# Side-chain preferences of a minibinder against a type-2 chitin-binding protein

A loop tryptophan, touched by both helices of the starting minibinder, marks the site on this target, a chitin-binding type-2 domain-containing protein from Schizophora flies. Two more tryptophans, a tyrosine and several polar and acidic residues extend the surface.

Target sequence: MSSPNKQNTEYAGEPGCKTLEEIHKAFRHFWDPTGYWECKAQGQRAKLKRCPQSQLFSGSKGKCVHYTEWEWSEPEDPPSKP

Starting binder, 66 residues: GQLPVVSKKMMRKLQRRAYKAAKREVEKEKGLSLDEAADLFIELFLRYFRKFEREAIAELAAAMQQ

Computed backbone of the complex, before any changes:
């Protein structure tokens, strides 16, 4: 049913965590608004985190918000990639 | 080789369509709590987006056969 939909060619916004400006910052998941990426330390792989139930990650606010405050926004590449 | 890739511009358009479709459907439902409406919205948004993405990929693949 969903076998033709390959996701391995679709970059989902994972930051490389290679620059200082990425550290302690949250980055939207490009295709799943319930997830976001977090860089804990420079040079460490980003962690995929999930918003609390019933919330969505707002790239403009840099945090999870309730769906009434959430609007789709264009995905932007992070400063570095893995 | 590889399956066609939907452009970033097209992906934005497809997600906007999914957002509008999901929002319209949630607004038709009555008696939902705020959390229930949010959960339904999230489910519908992702479902519509994946559907539209699959359709776009299939159309691009079909065009490559011509």
């Amino acid at each position: 049913m969903s076998s033709p939909n390959k996701q391995n060619t679709e970059y989902a916004g994972e930051p490389g965590c290679k620059t200082l400006e990425e550290i302690h910052k949250a980055f939207r998941h490009f295709w799943d608004p319930t997830g976001y990426w977090e860089c804990k330390a420079q040079g460490q792989r980003a962690k995929l985190k999930r918003c609390p139930q019933s919330q969505l990650f707002s790239g403009s606010k840099g945090k999870c918000v309730h769906y009434t405050e959430w609007e789709w926004s264009e995905p932007e590449d992070p400063p570095s990639k893995p | 080789g590889q399956l066609p890739v939907v452009s970033k511009k097209m992906m934005r358009k497809l997600q906007r369509r999914a957002y509008k479709a999901a929002k319209r459907e949630v607004e038709k439902e009555k008696g939902l709590s705020l959390d229930e409406a949010a959960d339904l919205f999230i489910e519908l948004f992702l479902r519509y987006f994946r559907k539209f993405e699959r359709e776009a990929i299939a159309e691009l693949a079909a065009a490559m056969q011509q």

Every structure and binding outcome described here is computed rather than measured.

Initially, the binder's first helix lies along target Trp31, Trp70 and Trp72, while its second runs from target Tyr67 and Ser54 across Leu56 and Pro33 to Trp31. Each candidate adds two binder mutations to the baseline, the best design so far, so neither mutation's effect is seen alone.

## Candidate 1

If Asp35 to Thr and Ala38 to Asn are applied, predicted binding goes down. In the baseline, both second-helix residues rest against target Ser54, and Ala38 also meets target Tyr67. The candidate has no reliable pose, so its contacts are unknown, but asparagine may be too large for a space occupied by a methyl group.

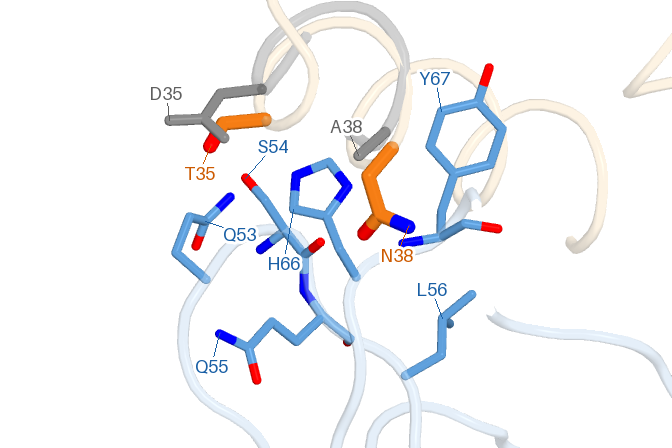
Ala38 to Asn and Asp35 to Thr overlaid on the baseline pose, with old side chains gray, new ones orange and target residues, including Ser54 and Tyr67, blue. In every panel, a dashed line is a polar contact in that particular model; some don't hold up in repeat predictions, and the text doesn't count them.

## Candidate 2

Ala38 to Asp with Glu53 to Asp leaves a weaker predicted binder, whose placement is uncertain. Shortening residue 53 keeps the negative charge that lay near target Glu10. At position 38, a carboxylate would probably be costly to bury against target Ser54 and Tyr67.

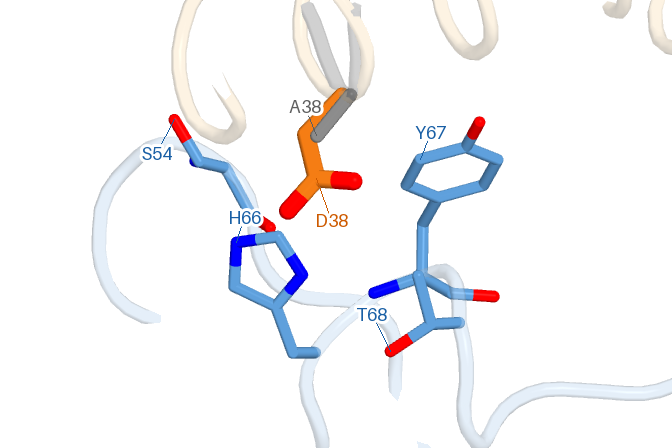
Ala38 to Asp overlaid on the baseline pose, beside target Ser54 and Tyr67.

## Candidate 3

Val26 to Tyr and Ala38 to Lys, placed in the baseline, shift predicted binding unfavorably. Val26, in the first helix, only grazes target Tyr67, whereas Ala38 sits against it. No dependable pose emerges, and crowding around that ring is one possible cause.

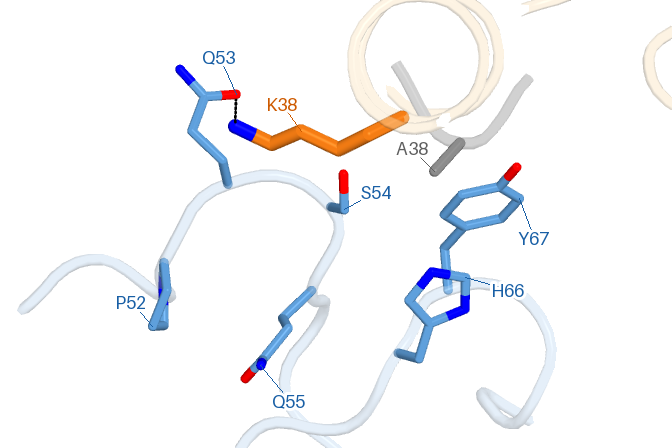
Ala38 to Lys, with target Gln53, Ser54 and Tyr67.

## Candidate 4

For Ala37 to Ile with Phe41 to Asp, predicted affinity is down. Ala37 touches target Tyr67, and Phe41 covers the hydrophobic patch of target Leu56, Tyr67 and Trp70. The new contacts are unresolved, but a small, charged side chain seems a poor substitute for a ring on this surface.

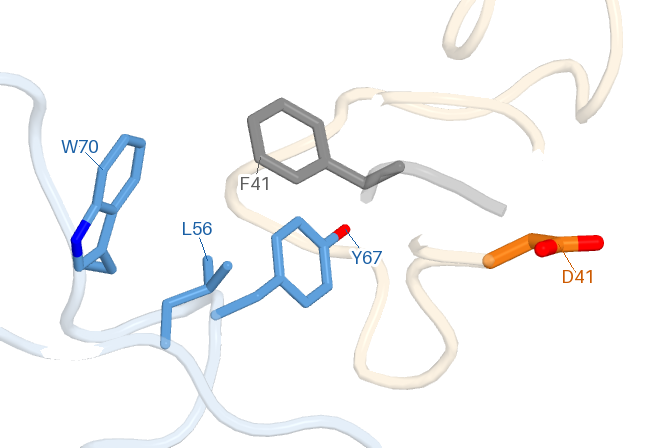
Phe41 to Asp overlaid on the baseline pose, facing target Leu56, Tyr67 and Trp70.

## Candidate 5

Leu34 to Ile with Phe41 to Met is predicted to bind worse than the baseline. Leu34 only brushes target Tyr67 and Thr68. Both replacements remain hydrophobic, yet the binder cannot be placed confidently, which hints that the patch beneath Phe41 prefers a flat ring to a flexible chain.

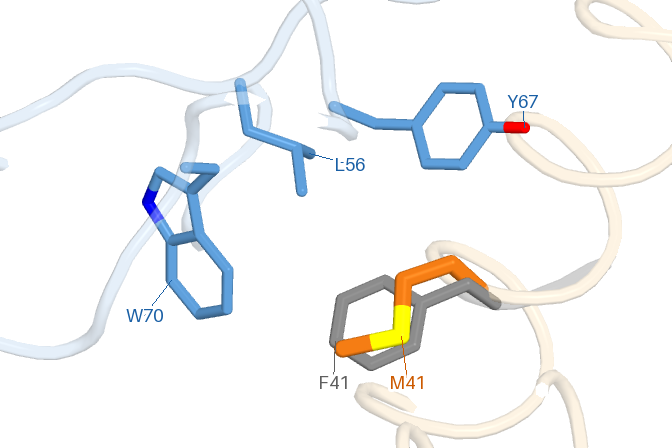
Phe41 to Met, with target Leu56, Tyr67 and Trp70.

## Candidate 6

If Gln15 to Ser and Ile42 to Arg are introduced, computed binding falls. In the baseline, Gln15 hydrogen-bonds from the first helix to target Trp72, and Ile42 nestles among target Thr34, Ser54 and Leu56. Serine may fall short of the tryptophan and arginine may overfill its site, although no reliable pose confirms either idea.

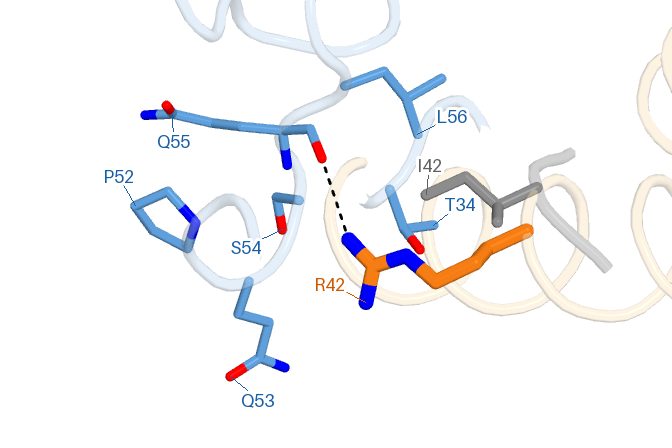
Ile42 to Arg, among target Thr34, Ser54 and Leu56.

## Candidate 7

Leu34 to Asn with Ala38 to Tyr yields a weaker predicted binder without a settled pose. The bulky ring at position 38 could hold the second helix away from target Ser54 and Tyr67, masking any effect of a polar residue at position 34. The starting design remains the baseline.

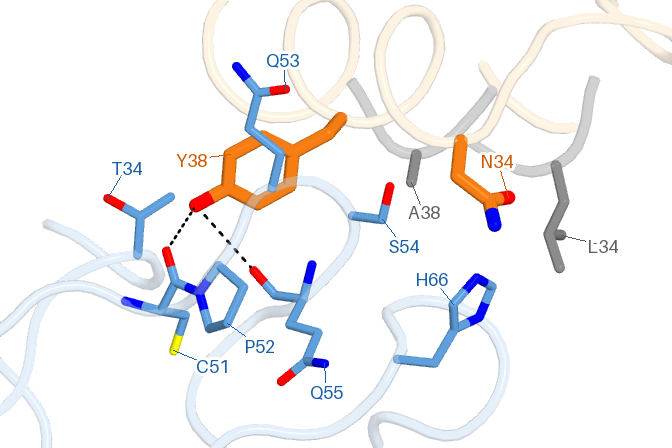
Ala38 to Tyr and Leu34 to Asn, with target Gln53, Ser54 and His66.

## Candidate 8

Val6 to Ala and Leu34 to Asp, placed in the baseline, shift predicted binding very favorably. Asp34 now rests against target Thr68, which leucine only skimmed. In the binder's N-terminal loop, Ala6 lightly touches target Glu10, where valine had no consistent partner.

The first helix also gains contacts: Lys8 meets target Phe30, Gln15 hydrogen-bonds to the backbone of target Trp31, and Arg16 forms a salt bridge with target Glu74. Aspartate often stabilizes the beginning of a helix and may help seat the binder, but the local contacts do not explain these distant gains. Both mutations enter the baseline.

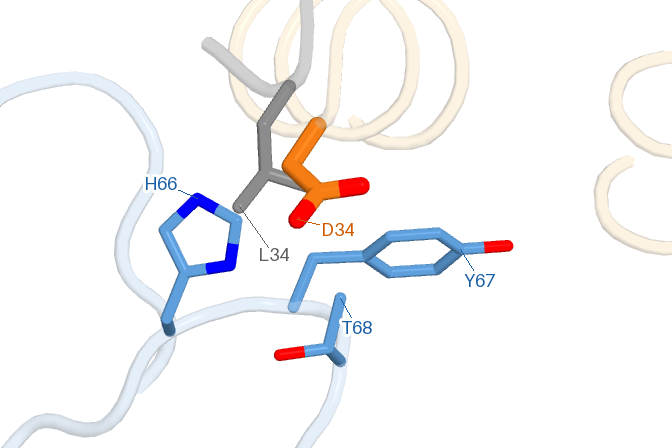
Leu34 to Asp, with target His66, Tyr67 and Thr68.

## Candidate 9

For Ala38 to Leu with Asp39 to Tyr, predicted affinity is sharply down, and the pose is undetermined. Tyrosine removes the carboxylate of a residue that hydrogen-bonds to target Gln53 and Ser54. Leucine, although nonpolar like alanine, probably needs more room than target Ser54 and Tyr67 allow.

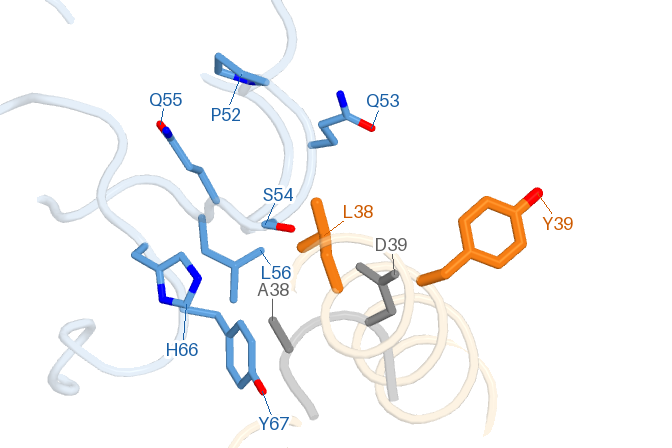
Ala38 to Leu and Asp39 to Tyr, with target Gln53, Ser54 and Tyr67.

## Candidate 10

Ala6 to Tyr with Asp35 to Asn is predicted to bind far worse than the baseline. There, Asp35 touches target Ser54 and hydrogen-bonds to target His66, while Ala6 skims target Glu10. A neutral amide may partner the histidine less well, or tyrosine may disturb the binder's loop. No trustworthy pose distinguishes these possibilities.

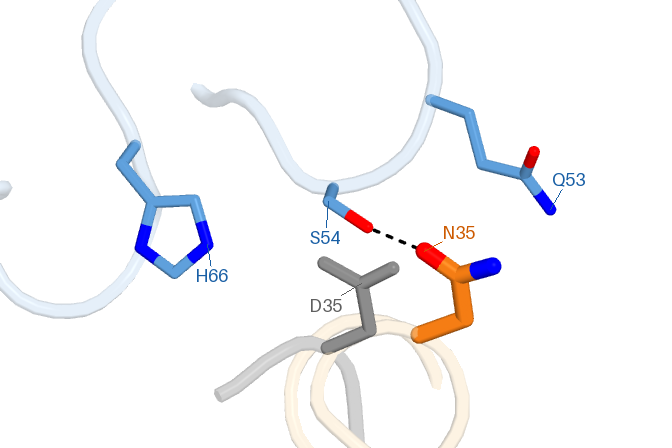
Asp35 to Asn, with target Ser54 and His66.

## Candidate 11

If Met11 to Tyr and Gln15 to Glu are applied, modelled binding drops steeply. Tyr11 keeps methionine's contact with target Trp31. Glu15 still lies against target Trp31 and Trp72 and gains a salt bridge with target Arg28, but loses glutamine's hydrogen bonds to target Trp72 and the backbone of target Phe30 and Trp31.

The pose shifts, and binder Arg12 leaves target Pro75. A carboxylate cannot donate hydrogen bonds as an amide does, a loss that may outweigh the new charge pair.

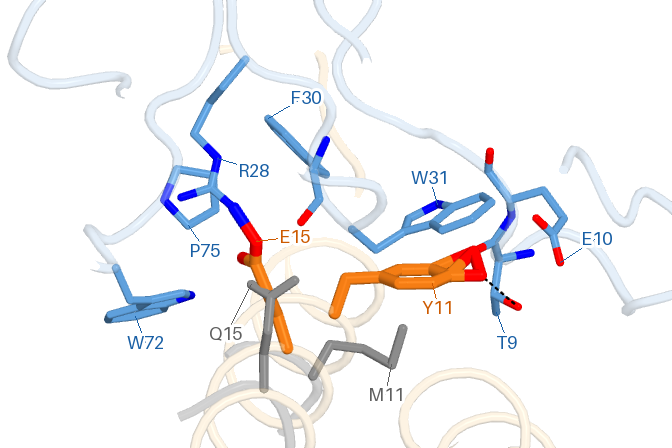
Gln15 to Glu and Met11 to Tyr, with target Arg28, Trp31 and Trp72.

## Candidate 12

Asp34 to Asn with Asp35 to His leaves a much weaker predicted binder that cannot be positioned reliably. The baseline aspartates contact target Thr68, Ser54 and His66. Removing both charges may weaken those contacts or destabilize the beginning of the second helix.

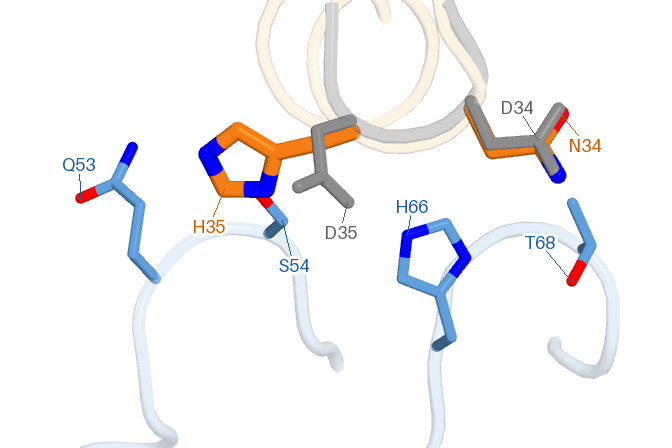
Asp35 to His and Asp34 to Asn overlaid on the baseline pose, near target His66 and Thr68.

## Candidate 13

Phe45 to Val and Leu46 to His, placed in the baseline, shift predicted binding very unfavorably. The original residues cover target Pro33 and Asp32, respectively. The new arrangement is uncertain, but valine offers the proline less surface than an aromatic ring does, and histidine makes this helix face more polar.

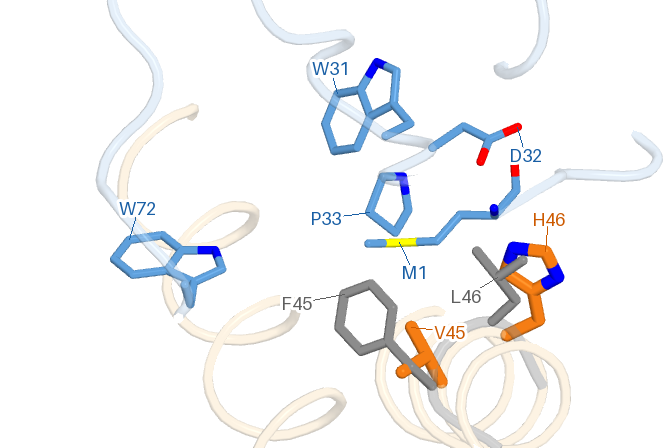
Leu46 to His and Phe45 to Val, with target Asp32 and Pro33.

## Candidate 14

For Arg16 to Tyr with Asp35 to Leu, expected affinity is far lower, with no clear pose. Baseline Arg16 lies against target Trp72 and pairs with target Glu74. Tyrosine cannot form that salt bridge, nor can leucine's side chain hydrogen-bond to target His66, so both helices may lose support.

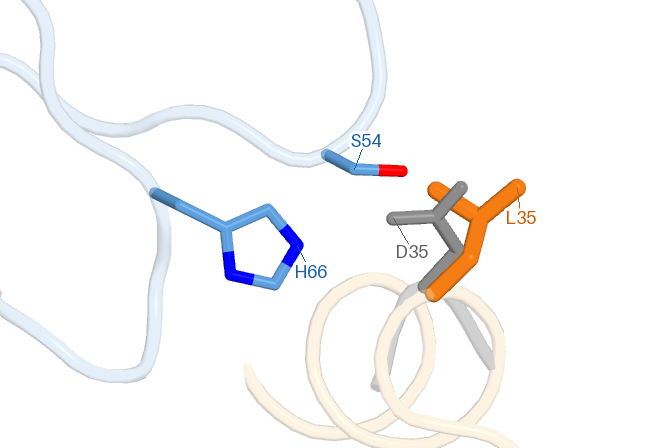
Asp35 to Leu overlaid on the baseline pose, beside target Ser54 and His66.

## Candidate 15

Leu3 to Phe with Ile42 to Val is predicted to bind far worse than the baseline, and its contacts are unresolved. Loop residue Leu3 has no persistent partner in the baseline, whereas Ile42 fits among target Thr34, Ser54 and Leu56. Losing a single carbon may loosen that fit, although an effect of Phe3 cannot be excluded.

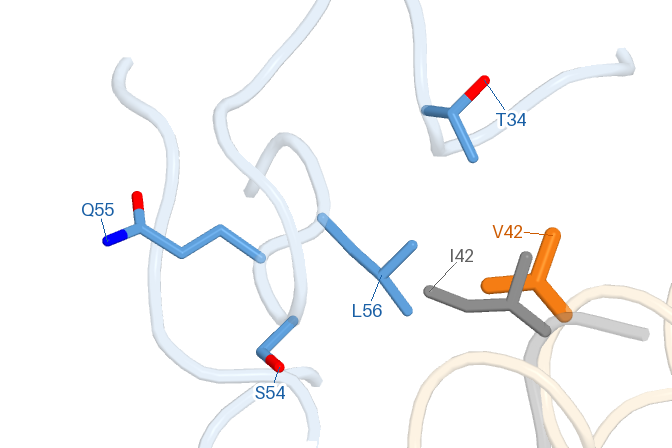
Ile42 to Val, among target Thr34, Ser54 and Leu56.

## Candidate 16

If Ala37 to Ile and Ala38 to His are introduced, predicted binding declines greatly. Both alanines lie against target Tyr67, and their small size probably lets the helix approach closely. Larger residues could block that approach, though the candidate gives no dependable structure to inspect.

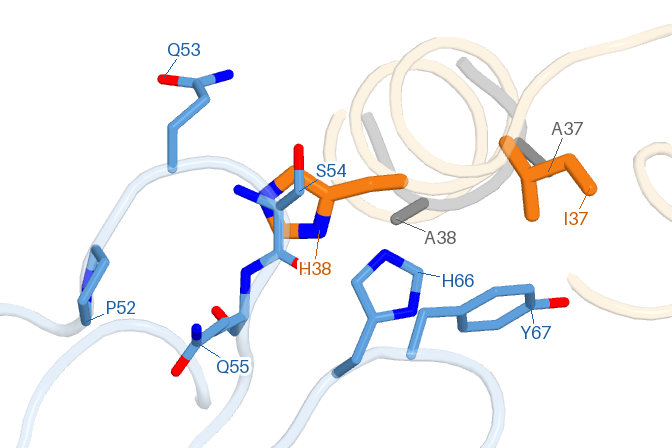
Ala38 to His and Ala37 to Ile overlaid on the baseline pose, near target Ser54 and Tyr67.

## Candidate 17

Arg12 to Lys with Gln15 to Phe makes a weaker predicted binder. Arg12 contacts target Trp31 and Pro75 and forms a salt bridge with target Glu74, whereas Lys12 meets only target Trp72. Phe15 also touches that tryptophan but lacks glutamine's hydrogen bonds. Binder Lys8 loses target Phe30 and Asp77, and binder Arg16 loses target Trp72, suggesting a general loosening of the first helix.

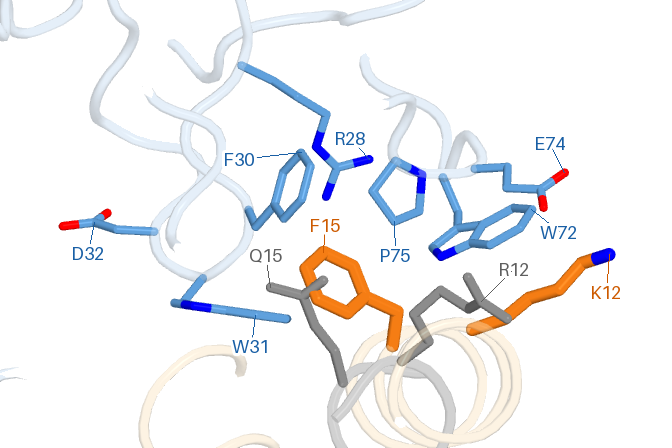
Gln15 to Phe and Arg12 to Lys, with target Trp31, Trp72 and Glu74.

## Candidate 18

Gln2 to Asn and Gln15 to Asn, placed in the baseline, shift predicted binding very favorably. Position 2 has no lasting target contact before or after. Asn15 keeps the hydrogen bonds to target Trp72 and the target Trp31 backbone, and still rests on Trp31. It gives up the bond to target Phe30 and the packing against Trp72, while binder Arg16 loses its salt bridge with target Glu74.

The contacts alone do not explain the gain, though a shorter amide may sacrifice less flexibility on binding. Both mutations are carried forward.

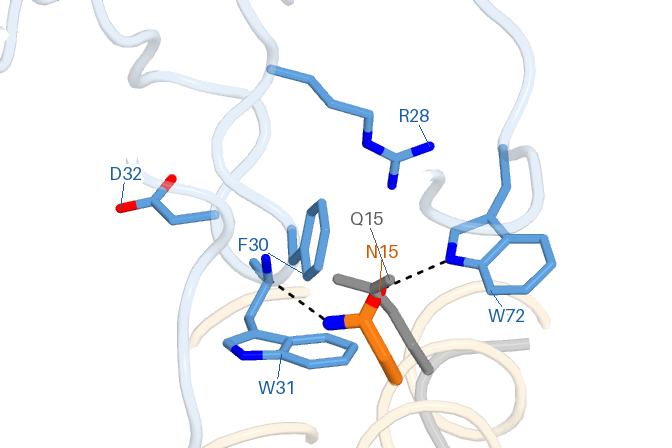
Gln15 to Asn, with target Phe30, Trp31 and Trp72.

## What the target wants from a binder

Candidate 18 is the best design overall and is predicted to bind far better than the start. It carries Gln2 to Asn, Val6 to Ala, Gln15 to Asn and Leu34 to Asp.

Final binder: GNLPVASKKMMRKLNRRAYKAAKREVEKEKGLSDDEAADLFIELFLRYFRKFEREAIAELAAAMQQ

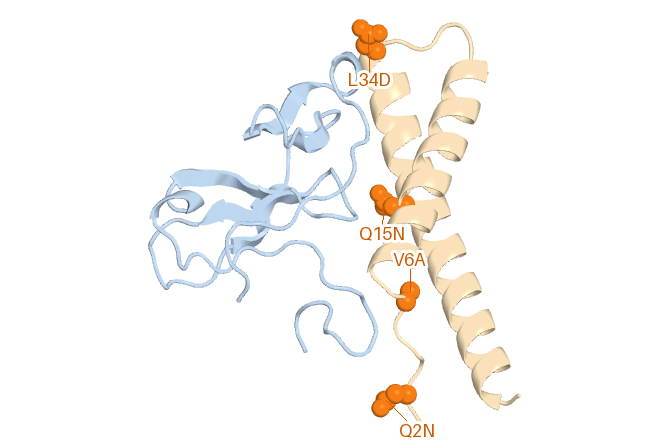
The final complex, with the target pale blue, the binder pale orange and side chains that differ from the start as orange spheres.

Because the mutations come in pairs, preferences at single positions remain inferences. On the first helix, the predictions favor a neutral amide at position 15, preferably asparagine, linking target Trp72 to the backbone of target Trp31. Binder Met11, Arg16 and Tyr19 cover the target's tryptophans, while binder Lys8 and Arg12 pair with target Asp77 and Glu74.

On the second helix, they favor aspartates at positions 34, 35 and 39, facing target Thr68, His66 and the Gln53–Ser54 loop, respectively. A closely fitted hydrophobic face follows, made of binder Phe41, Ile42, Phe45, Leu46 and Phe49. Position 38 appears to need alanine, since every candidate with a larger residue there fares worse, whatever its chemistry. The predictions thus argue against enlarging position 38, replacing these aspartates, trimming or charging the hydrophobic face, and giving up the amide at position 15.